Nanobody design against a bacterial Trm112 family protein

The target is a Trm112 family protein from bacteria: MGNVNLDKDLLAILCCPETKQAVHLADEPLIERLNDQVARGELRNKAGQPVKEKLDGGLIRADRKILYPVRDDIPVMLIDEGIPLEPYL

The starting nanobody, numbered sequentially rather than by an antibody scheme: EVQLVESGGGVVQPGGSLRLSCVASRIDFEDYYMAWYRQTPGNQRDWLATIAPNGGTAYADSVKGRFTVSRDNAKNTVYLQMNSLRPEDTALYYCRDLQYGYWGQGTLVTVSS

Backbone model:
């Protein structure tokens, strides 16, 4: 588990709900690093809430500042559930 | 919590058409990505189509050119127009929101001569 299988045409229509920038599927090393933080209880979303569930994948915004979680092949496209990446890069 | 109710399924002959509806409640529907899936017995649910809040659409290769997804935000409803139906399209059809992943209960489509 942990593989994300999103259709490329689907990816083309997804965008950041805040800025409307394009998103792209994040690579596995980033997801693994974020999931280490989930396991330690240290990963926070934009609302400041701990991310308690392991990510199956993520959609990284074109500017690489925010990642939106993907769980069970469902993109979580809510502003407050985005994960600011700078603390973890 | 999101509630999704599908309708419009039925029995149709090969080559026929059906329009499915999915009414969503308890959400700001206009901000949601909505998707259609289908499932045959013993198989995983297959993604068919997604519609974005801005109206952008994407389709699985198996249904491109035959199925059209649309939305009516005033009615909190997403539609799946299915044309040129084949026996292989026989399945239980589900809508799903892509924010929380809730499923409807499904509506059965049978394509049979």
């Amino acid at each position: 588990m942990g593989n994300v299988n999103l259709d490329k045409d689907l990816l083309a229509i997804l965008c950041c709900p805040e800025t409307k920038q394009a998103v792209h599927l994040a690579d596995e090393p980033l997801i693994e690093r974020l999931n280490d933080q989930v396991a330690r209880g240290e990963l926070r979303n934009k609302a400041g809430q701990p991310v308690k569930e392991k990510l199956d994948g993520g959609l990284i915004r074109a500017d690489r500042k925010i990642l939106y979680p993907v769980r069970d092949d469902i993109p979580v496209m809510l502003i407050d559930e985005g994960i600011p990446l700078e603390p973890y890069l | 919590e999101v509630q999704l109710v599908e309708s419009g399924g039925g029995v149709v002959q090969p080559g026929g058409s059906l329009r499915l509806s999915c009414v969503a409640s308890r959400i700001d529907f206009e901000d949601y990505y909505m998707a259609w899936y289908r499932q045959t017995p013993g198989n995983q649910r297959d993604w068919l189509a997604t519609i974005a809040p801005n109206g952008g659409t994407a389709y699985a290769d198996s249904v491109k050119g035959r199925f059209t997804v649309s939305r009516d935000n005033a009615k909190n409803t997403v539609y799946l127009q299915m044309n040129s139906l084949r026996p292989e399209d026989t399945a239980l059809y589900y809508c799903r929101d892509l924010q929380y992943g809730y499923w409807g209960q499904g509506t059965l489509v049978t394509v049979s001569s």

All structures and binding outcomes here are computed predictions, not laboratory measurements.

The first step makes three replacements in the nanobody: p.Tyr33Phe in CDR1, p.Gly56Ser in CDR2 and p.Tyr100Gly in CDR3. On the target, Tyr33 hydrogen-bonds to the backbone of Ile13 and Cys15 and lies against Leu14 and Met77, while Gly56 grazes Ile13 and Tyr100 rests on Leu78. The combination is predicted to boost binding and becomes the current lead. Phe33 loses the hydrogen bonds but sits against the target's Leu14 and Cys15, Ser56 meets Ile13, and Gly100 makes no stable contact. The binder's Leu98 gains a backbone hydrogen bond to Met77 and its Trp103 reaches Ile74, though its Gln99 leaves Leu78. The nanobody may be settling differently on this hydrophobic surface, but no single replacement can take the credit.

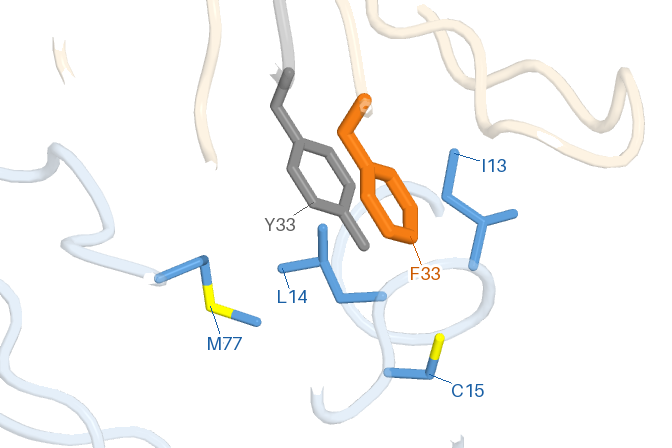
Position 33 in p.Tyr33Phe, with the old side chain gray, the new one orange, and target residues Ile13, Leu14, Cys15 and Met77 blue. Dashes in these pictures mark polar contacts in a single prediction; the text goes by what most predictions agree on, which may be fewer bonds.

Next, p.Met34Ile alters a CDR1 residue with no lasting hold on the target. Predicted binding is essentially unchanged, and the lead stands. Isoleucine makes no contact either, so the interface is probably indifferent to this hydrophobic exchange.

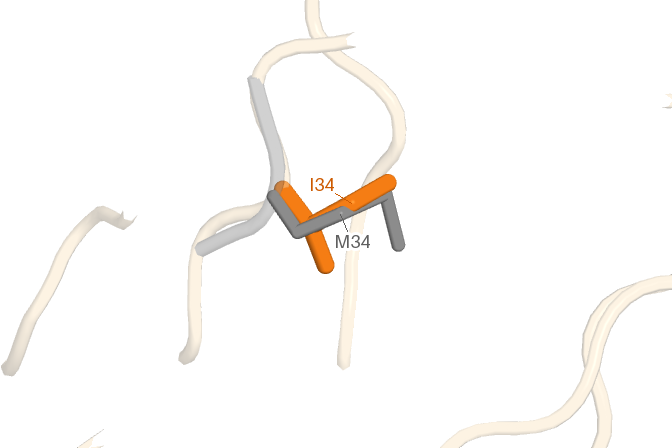
The p.Met34Ile site, with no target residue near enough to draw.

In CDR2, p.Ala52Gly removes a methyl group that only brushes the target's Ile13. The model leaves binding about where it was, so Ala52 stays. Glycine loses the contact, which apparently contributes little.

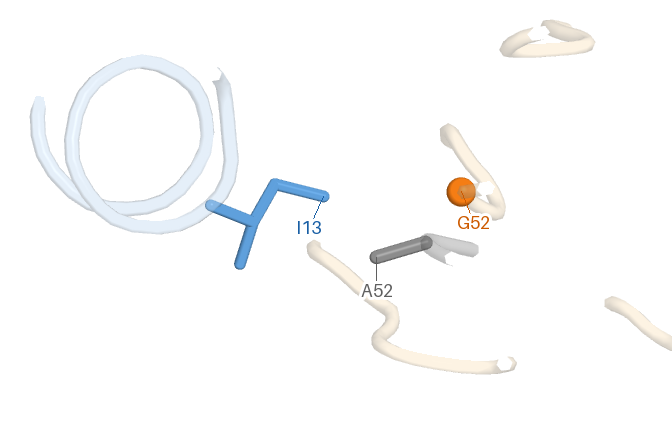
The p.Ala52Gly replacement beside target Ile13.

The following step joins p.Phe33Tyr, p.Ser56Phe and p.Gln99Val. In the lead, Phe33 touches the target's Leu14 and Cys15, Ser56 its Ile13, and Gln99 of CDR3 its Pro17 and Met77. Together they are predicted to diminish binding and are dropped. The variant cannot be placed reliably on the target, so its contacts are unknown. A bulky ring at 56 or a branched side chain at 99 might fit poorly, but the effects cannot be separated.

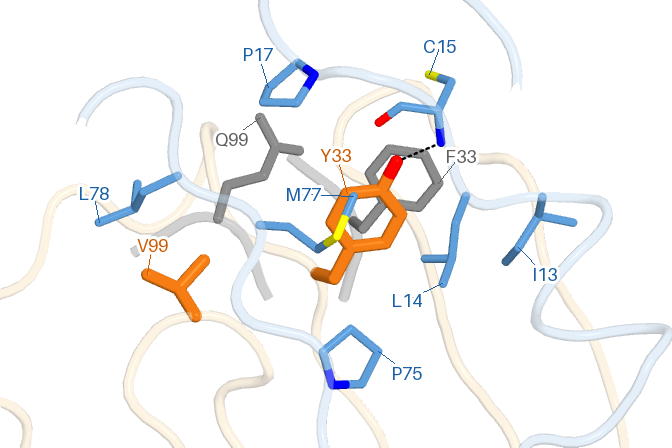
The p.Phe33Tyr and p.Gln99Val replacements with target Ile13, Leu14, Cys15, Pro17 and Met77.

Another step combines p.Thr50Lys, p.Gln99Leu and p.Gly100Tyr. Thr50 in CDR2 lies against Leu10 and Ile13 of a target helix, Gln99 meets Pro17 and Met77, and Gly100 has no regular partner. The set is predicted to diminish binding sharply, and the lead is kept. Again no dependable binding arrangement emerges. A long, charged lysine against hydrophobic helix residues is a plausible cause, although it is not tried alone.

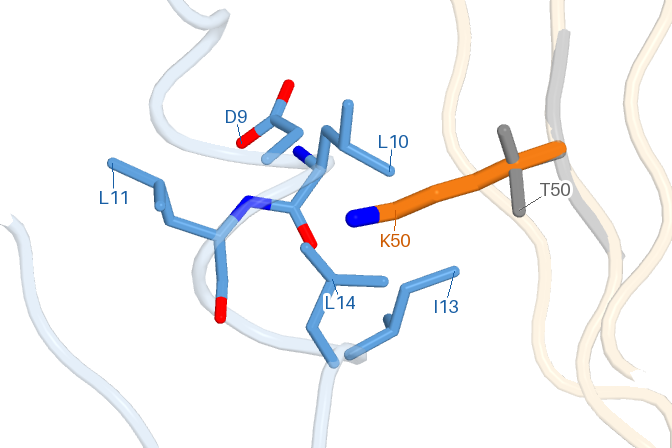
The p.Thr50Lys variant laid onto the earlier design's pose, near target Leu10, Ile13 and Leu14.

The replacements p.Phe33Tyr, p.Ser56Met and p.Ala58Gly then come together. Phe33 contacts the target's Leu14 and Cys15, Ser56 its Ile13, and Ala58 of CDR2 its Asp9 and Ile13. Here the prediction is for greatly diminished binding, and none is retained. The complex is too uncertain to read. Tyr33 appears in two such variants, yet the starting design accommodates it, so added bulk at 56 or the lost methyl at 58 could equally be responsible.

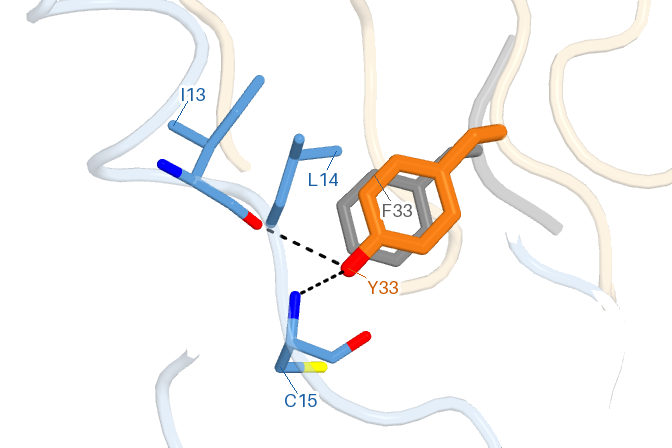
The p.Phe33Tyr replacement beside target Ile13, Leu14 and Cys15.

On its own, p.Gln99Phe puts an aromatic ring where glutamine lies against the target's Pro17 and Met77. It is predicted to boost binding, making this the current lead. Phe99 keeps both partners and adds Cys15, although the binder's Leu98 loses its backbone hydrogen bond to Met77. A flat, nonpolar ring probably covers this proline- and sulfur-containing patch better than an amide does.

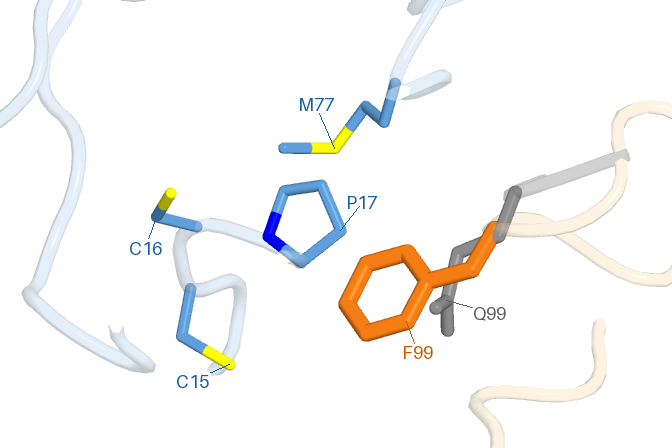
The p.Gln99Phe replacement with target Cys15, Cys16, Pro17 and Met77.

Next door, p.Gly100Val adds a branched side chain where glycine now skims the target's Leu78. Binding is expected to diminish, so Gly100 remains. Valine gets no better hold on Leu78, and it may restrict a backbone shape that CDR3 needs.

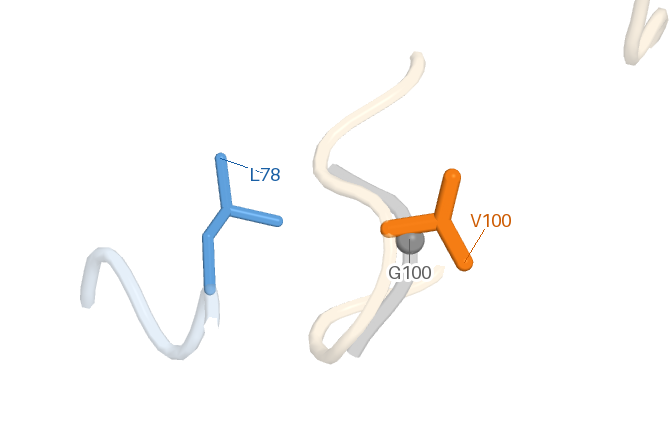
The p.Gly100Val replacement near target Leu78.

With p.Arg96Lys, CDR3 keeps its positive charge at a residue that lightly touches the target's Ile74 and Pro75. This is predicted to diminish binding and is not adopted. Lysine retains only the faint Ile74 contact. Charge alone seems insufficient, and arginine's longer reach and broader hydrogen-bonding group may matter.

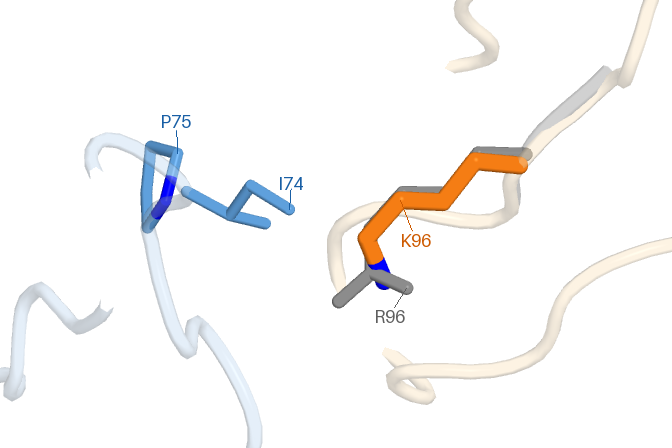
The p.Arg96Lys replacement with target Ile74 and Pro75.

The replacement p.Gly100Leu returns to the glycine at the edge of the target's Leu78. Diminished binding is the predicted result, and the lead holds. Like valine, leucine makes only glancing contact, which suggests that a side chain here costs loop freedom and offers little in return.

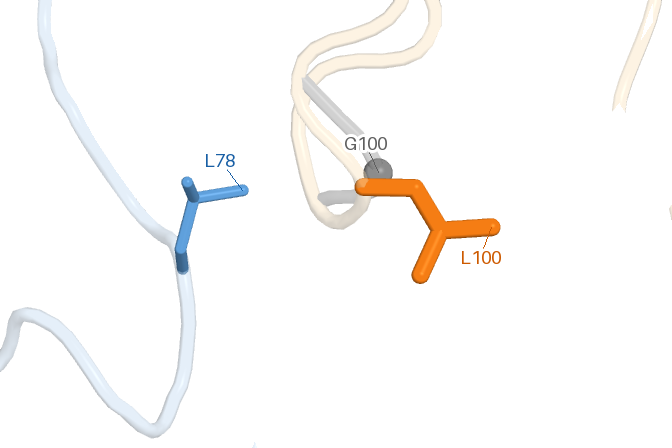
The p.Gly100Leu replacement near target Leu78.

In CDR1, p.Glu30Asp shortens an acidic residue that has no steady partner on the target. The model predicts a boost in binding, and this becomes the current lead. Asp30 also stays clear of the target, so the contacts do not explain the gain.

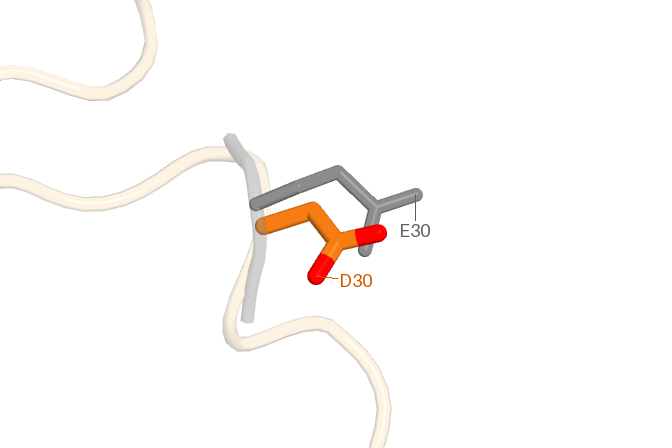
The p.Glu30Asp site, with no target residue within drawing distance.

The next step groups p.Thr50Asn, p.Tyr59Lys and p.Leu98Arg. Thr50 meets the target's Leu10 and Ile13, Tyr59 of CDR2 grazes Asp7, and Leu98 of CDR3 rests on Met77. These are predicted to diminish binding severely and are discarded. No trustworthy pose results. Putting more polar or charged groups against two hydrophobic spots is a likely cause, though each replacement's share is unknown.

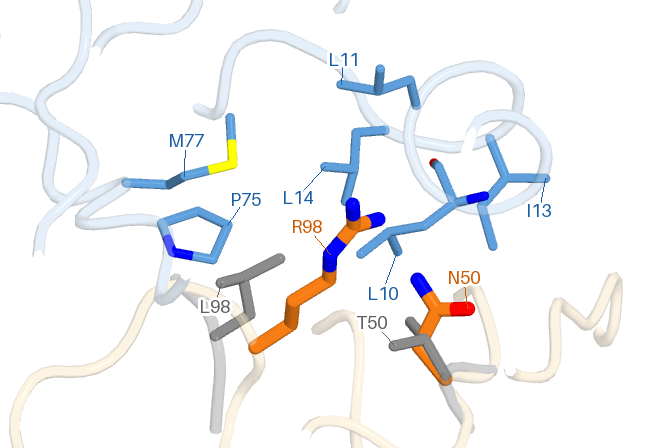
The p.Leu98Arg and p.Thr50Asn replacements, with the variant laid onto the earlier design's pose near target Leu10, Ile13, Pro75 and Met77.

Then come p.Ser56Thr, p.Phe99His and p.Gly100Phe. Ser56 and Gly100 only brush the target's Ile13 and Leu78, respectively, while Phe99 covers Cys15, Pro17 and Met77. Predicted binding is strongly diminished, leaving the lead in place. Thr56 and Phe100 press more firmly on their partners, but His99 keeps only Pro17. The binder's Ala58 also loses Leu10, and its Leu98 loses Met77. The added contacts apparently cannot offset those losses, to which the smaller, more polar ring at 99 may contribute.

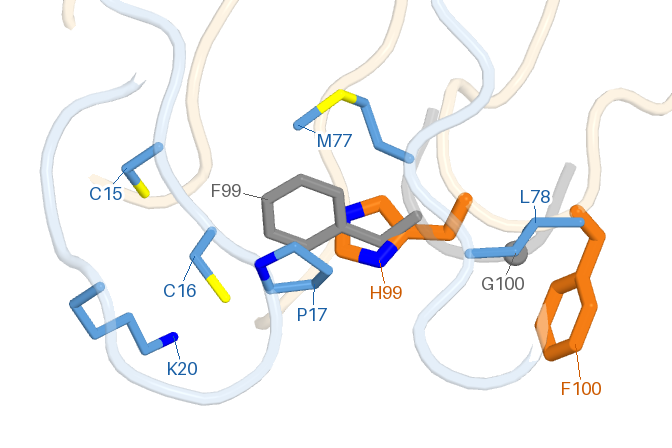
The p.Phe99His and p.Gly100Phe replacements with target Cys15, Pro17, Met77 and Leu78.

Back in CDR1, p.Tyr32Asp exchanges an aromatic residue with no stable target contact for a small acidic one. It is predicted to boost binding and is carried forward as the current lead. Asp32 makes no contact either. The binder's Phe99 shifts from the target's Cys15 and Met77 toward Cys16, and its Ala58 leaves Ile13. The effect may be indirect, through loop shape, as the contacts give no clear explanation.

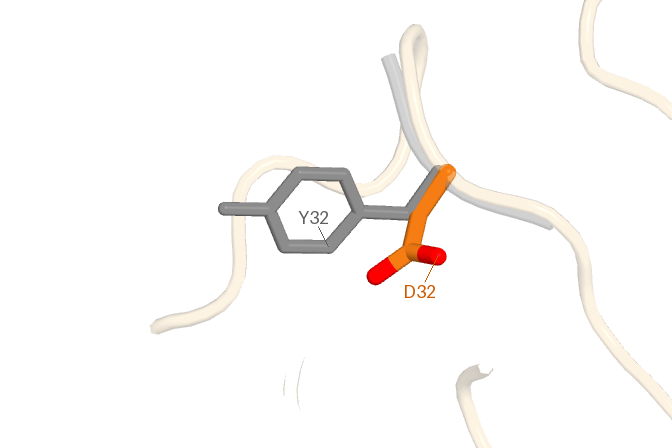
The p.Tyr32Asp site, where no target residue is close enough to show.

The replacement p.Ala52Val enlarges the CDR2 residue that just reaches the target's Ile13. In the model it diminishes binding, so alanine is kept. Val52 and Ala58 now both lie against Ile13, but the binder's Phe33 loses Ile13, its Ala58 loses Leu10, and its framework Tyr37 loses Ile74. Since glycine is tolerated here, valine's extra bulk probably nudges the nanobody out of its better fit.

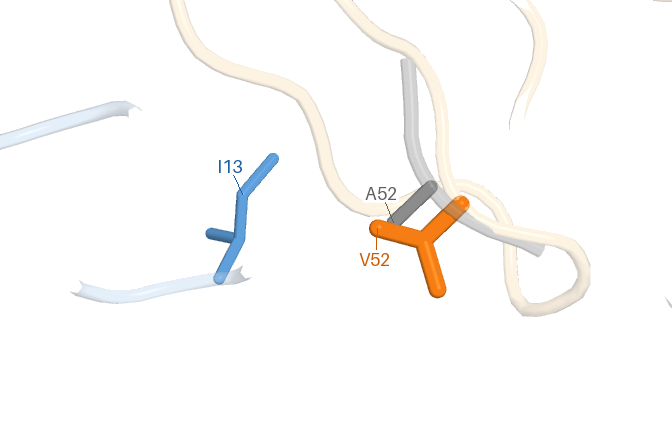
The p.Ala52Val replacement beside target Ile13.

With p.Phe99Asn, a small amide takes over from the ring lying on the target's Cys16 and Pro17. This is predicted to diminish binding greatly, and Phe99 stays. Asn99 and the binder's Leu98 both hydrogen-bond to the Met77 backbone, and Ala58 regains Ile13, but the ring's contacts vanish, as does the hydrogen bond from the binder's Arg96 to the Pro75 backbone. New polar bonds seem a poor substitute for nonpolar coverage here.

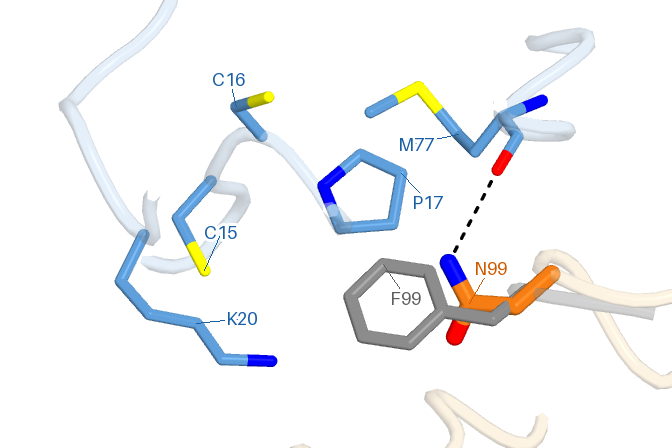
The p.Phe99Asn replacement with target Cys16, Pro17 and Met77.

At the same position, p.Phe99Leu offers a branched aliphatic group in place of the ring on the target's Cys16 and Pro17. Binding is expected to diminish steeply, and the lead is unchanged. Leu99 holds only Pro17, while the target's Ile13 trades the binder's Phe33 for Ser56 and Ala58. Hydrophobicity alone appears not to be enough.

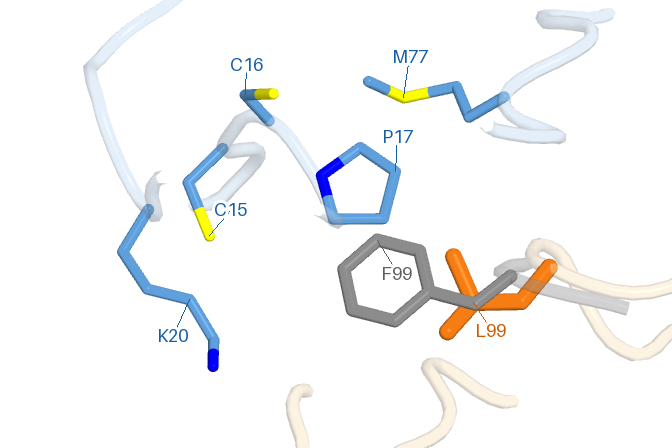
The p.Phe99Leu replacement with target Cys15, Cys16 and Pro17.

The replacement p.Phe99Met sets a flexible, sulfur-containing chain where the ring meets the target's Cys16 and Pro17. It too is predicted to diminish binding by a wide margin and is set aside. Met99 touches only Pro17, the same rearrangement occurs around Ile13, and the binder's Tyr37 loses Ile74. Phenylalanine's broad, rigid face probably both covers this patch and helps orient the whole nanobody.

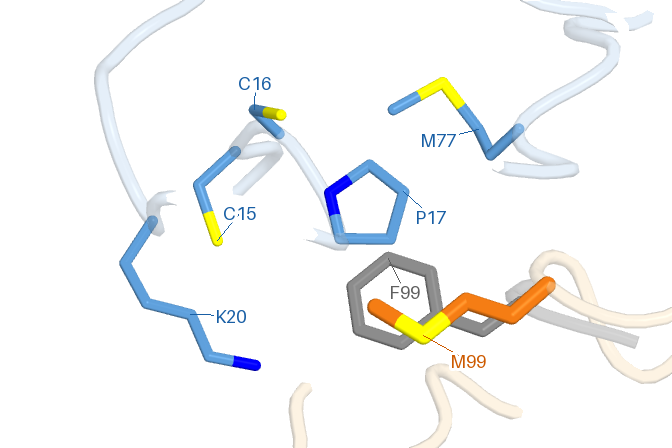
The p.Phe99Met replacement with target Cys15, Cys16 and Pro17.

The best design overall carries p.Glu30Asp, p.Tyr32Asp, p.Tyr33Phe, p.Gly56Ser, p.Gln99Phe and p.Tyr100Gly. Its interface is modelled with confidence, and it is predicted to bind far better than the starting nanobody: EVQLVESGGGVVQPGGSLRLSCVASRIDFDDDFMAWYRQTPGNQRDWLATIAPNGSTAYADSVKGRFTVSRDNAKNTVYLQMNSLRPEDTALYYCRDLFGGYWGQGTLVTVSS

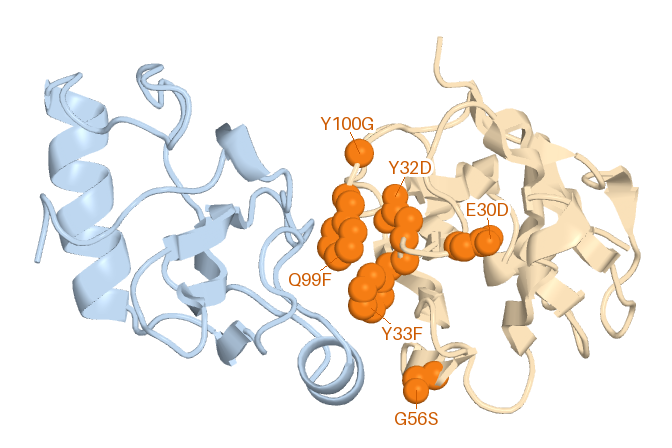
The final complex, with the target pale blue, the binder pale orange, and side chains that differ from the start as orange spheres.

The predictions favor a largely hydrophobic interface with a few polar anchors. The clearest preference is phenylalanine at binder position 99, against the target's Cys16 and Pro17. Phe33 covers the target's Ile13 to Cys15, though its benefit is never isolated, and Leu98 covers Met77. The binder's Trp47, Thr50 and Ala58 gather around the helical Leu10, and its Tyr37 and Trp103 meet Ile74. Among polar residues, Arg96 bonds to the target's Pro75 backbone, Gln44 bonds to Asp72, and Lys64 forms a salt bridge with Asp9. The binder's Asp61 sits near the like-charged target Asp7, a possible repulsion that remains untested.

The model also prefers a small residue at binder position 52, glycine at 100 and, for unclear reasons, aspartate at 30 and 32. It disfavors aliphatic or polar substitutes for Phe99, lysine at 96, and added bulk at 52 or 100. Large residues at 56 and more polar or charged ones at 50 or 98 also warrant caution, although that evidence comes only from combined replacements.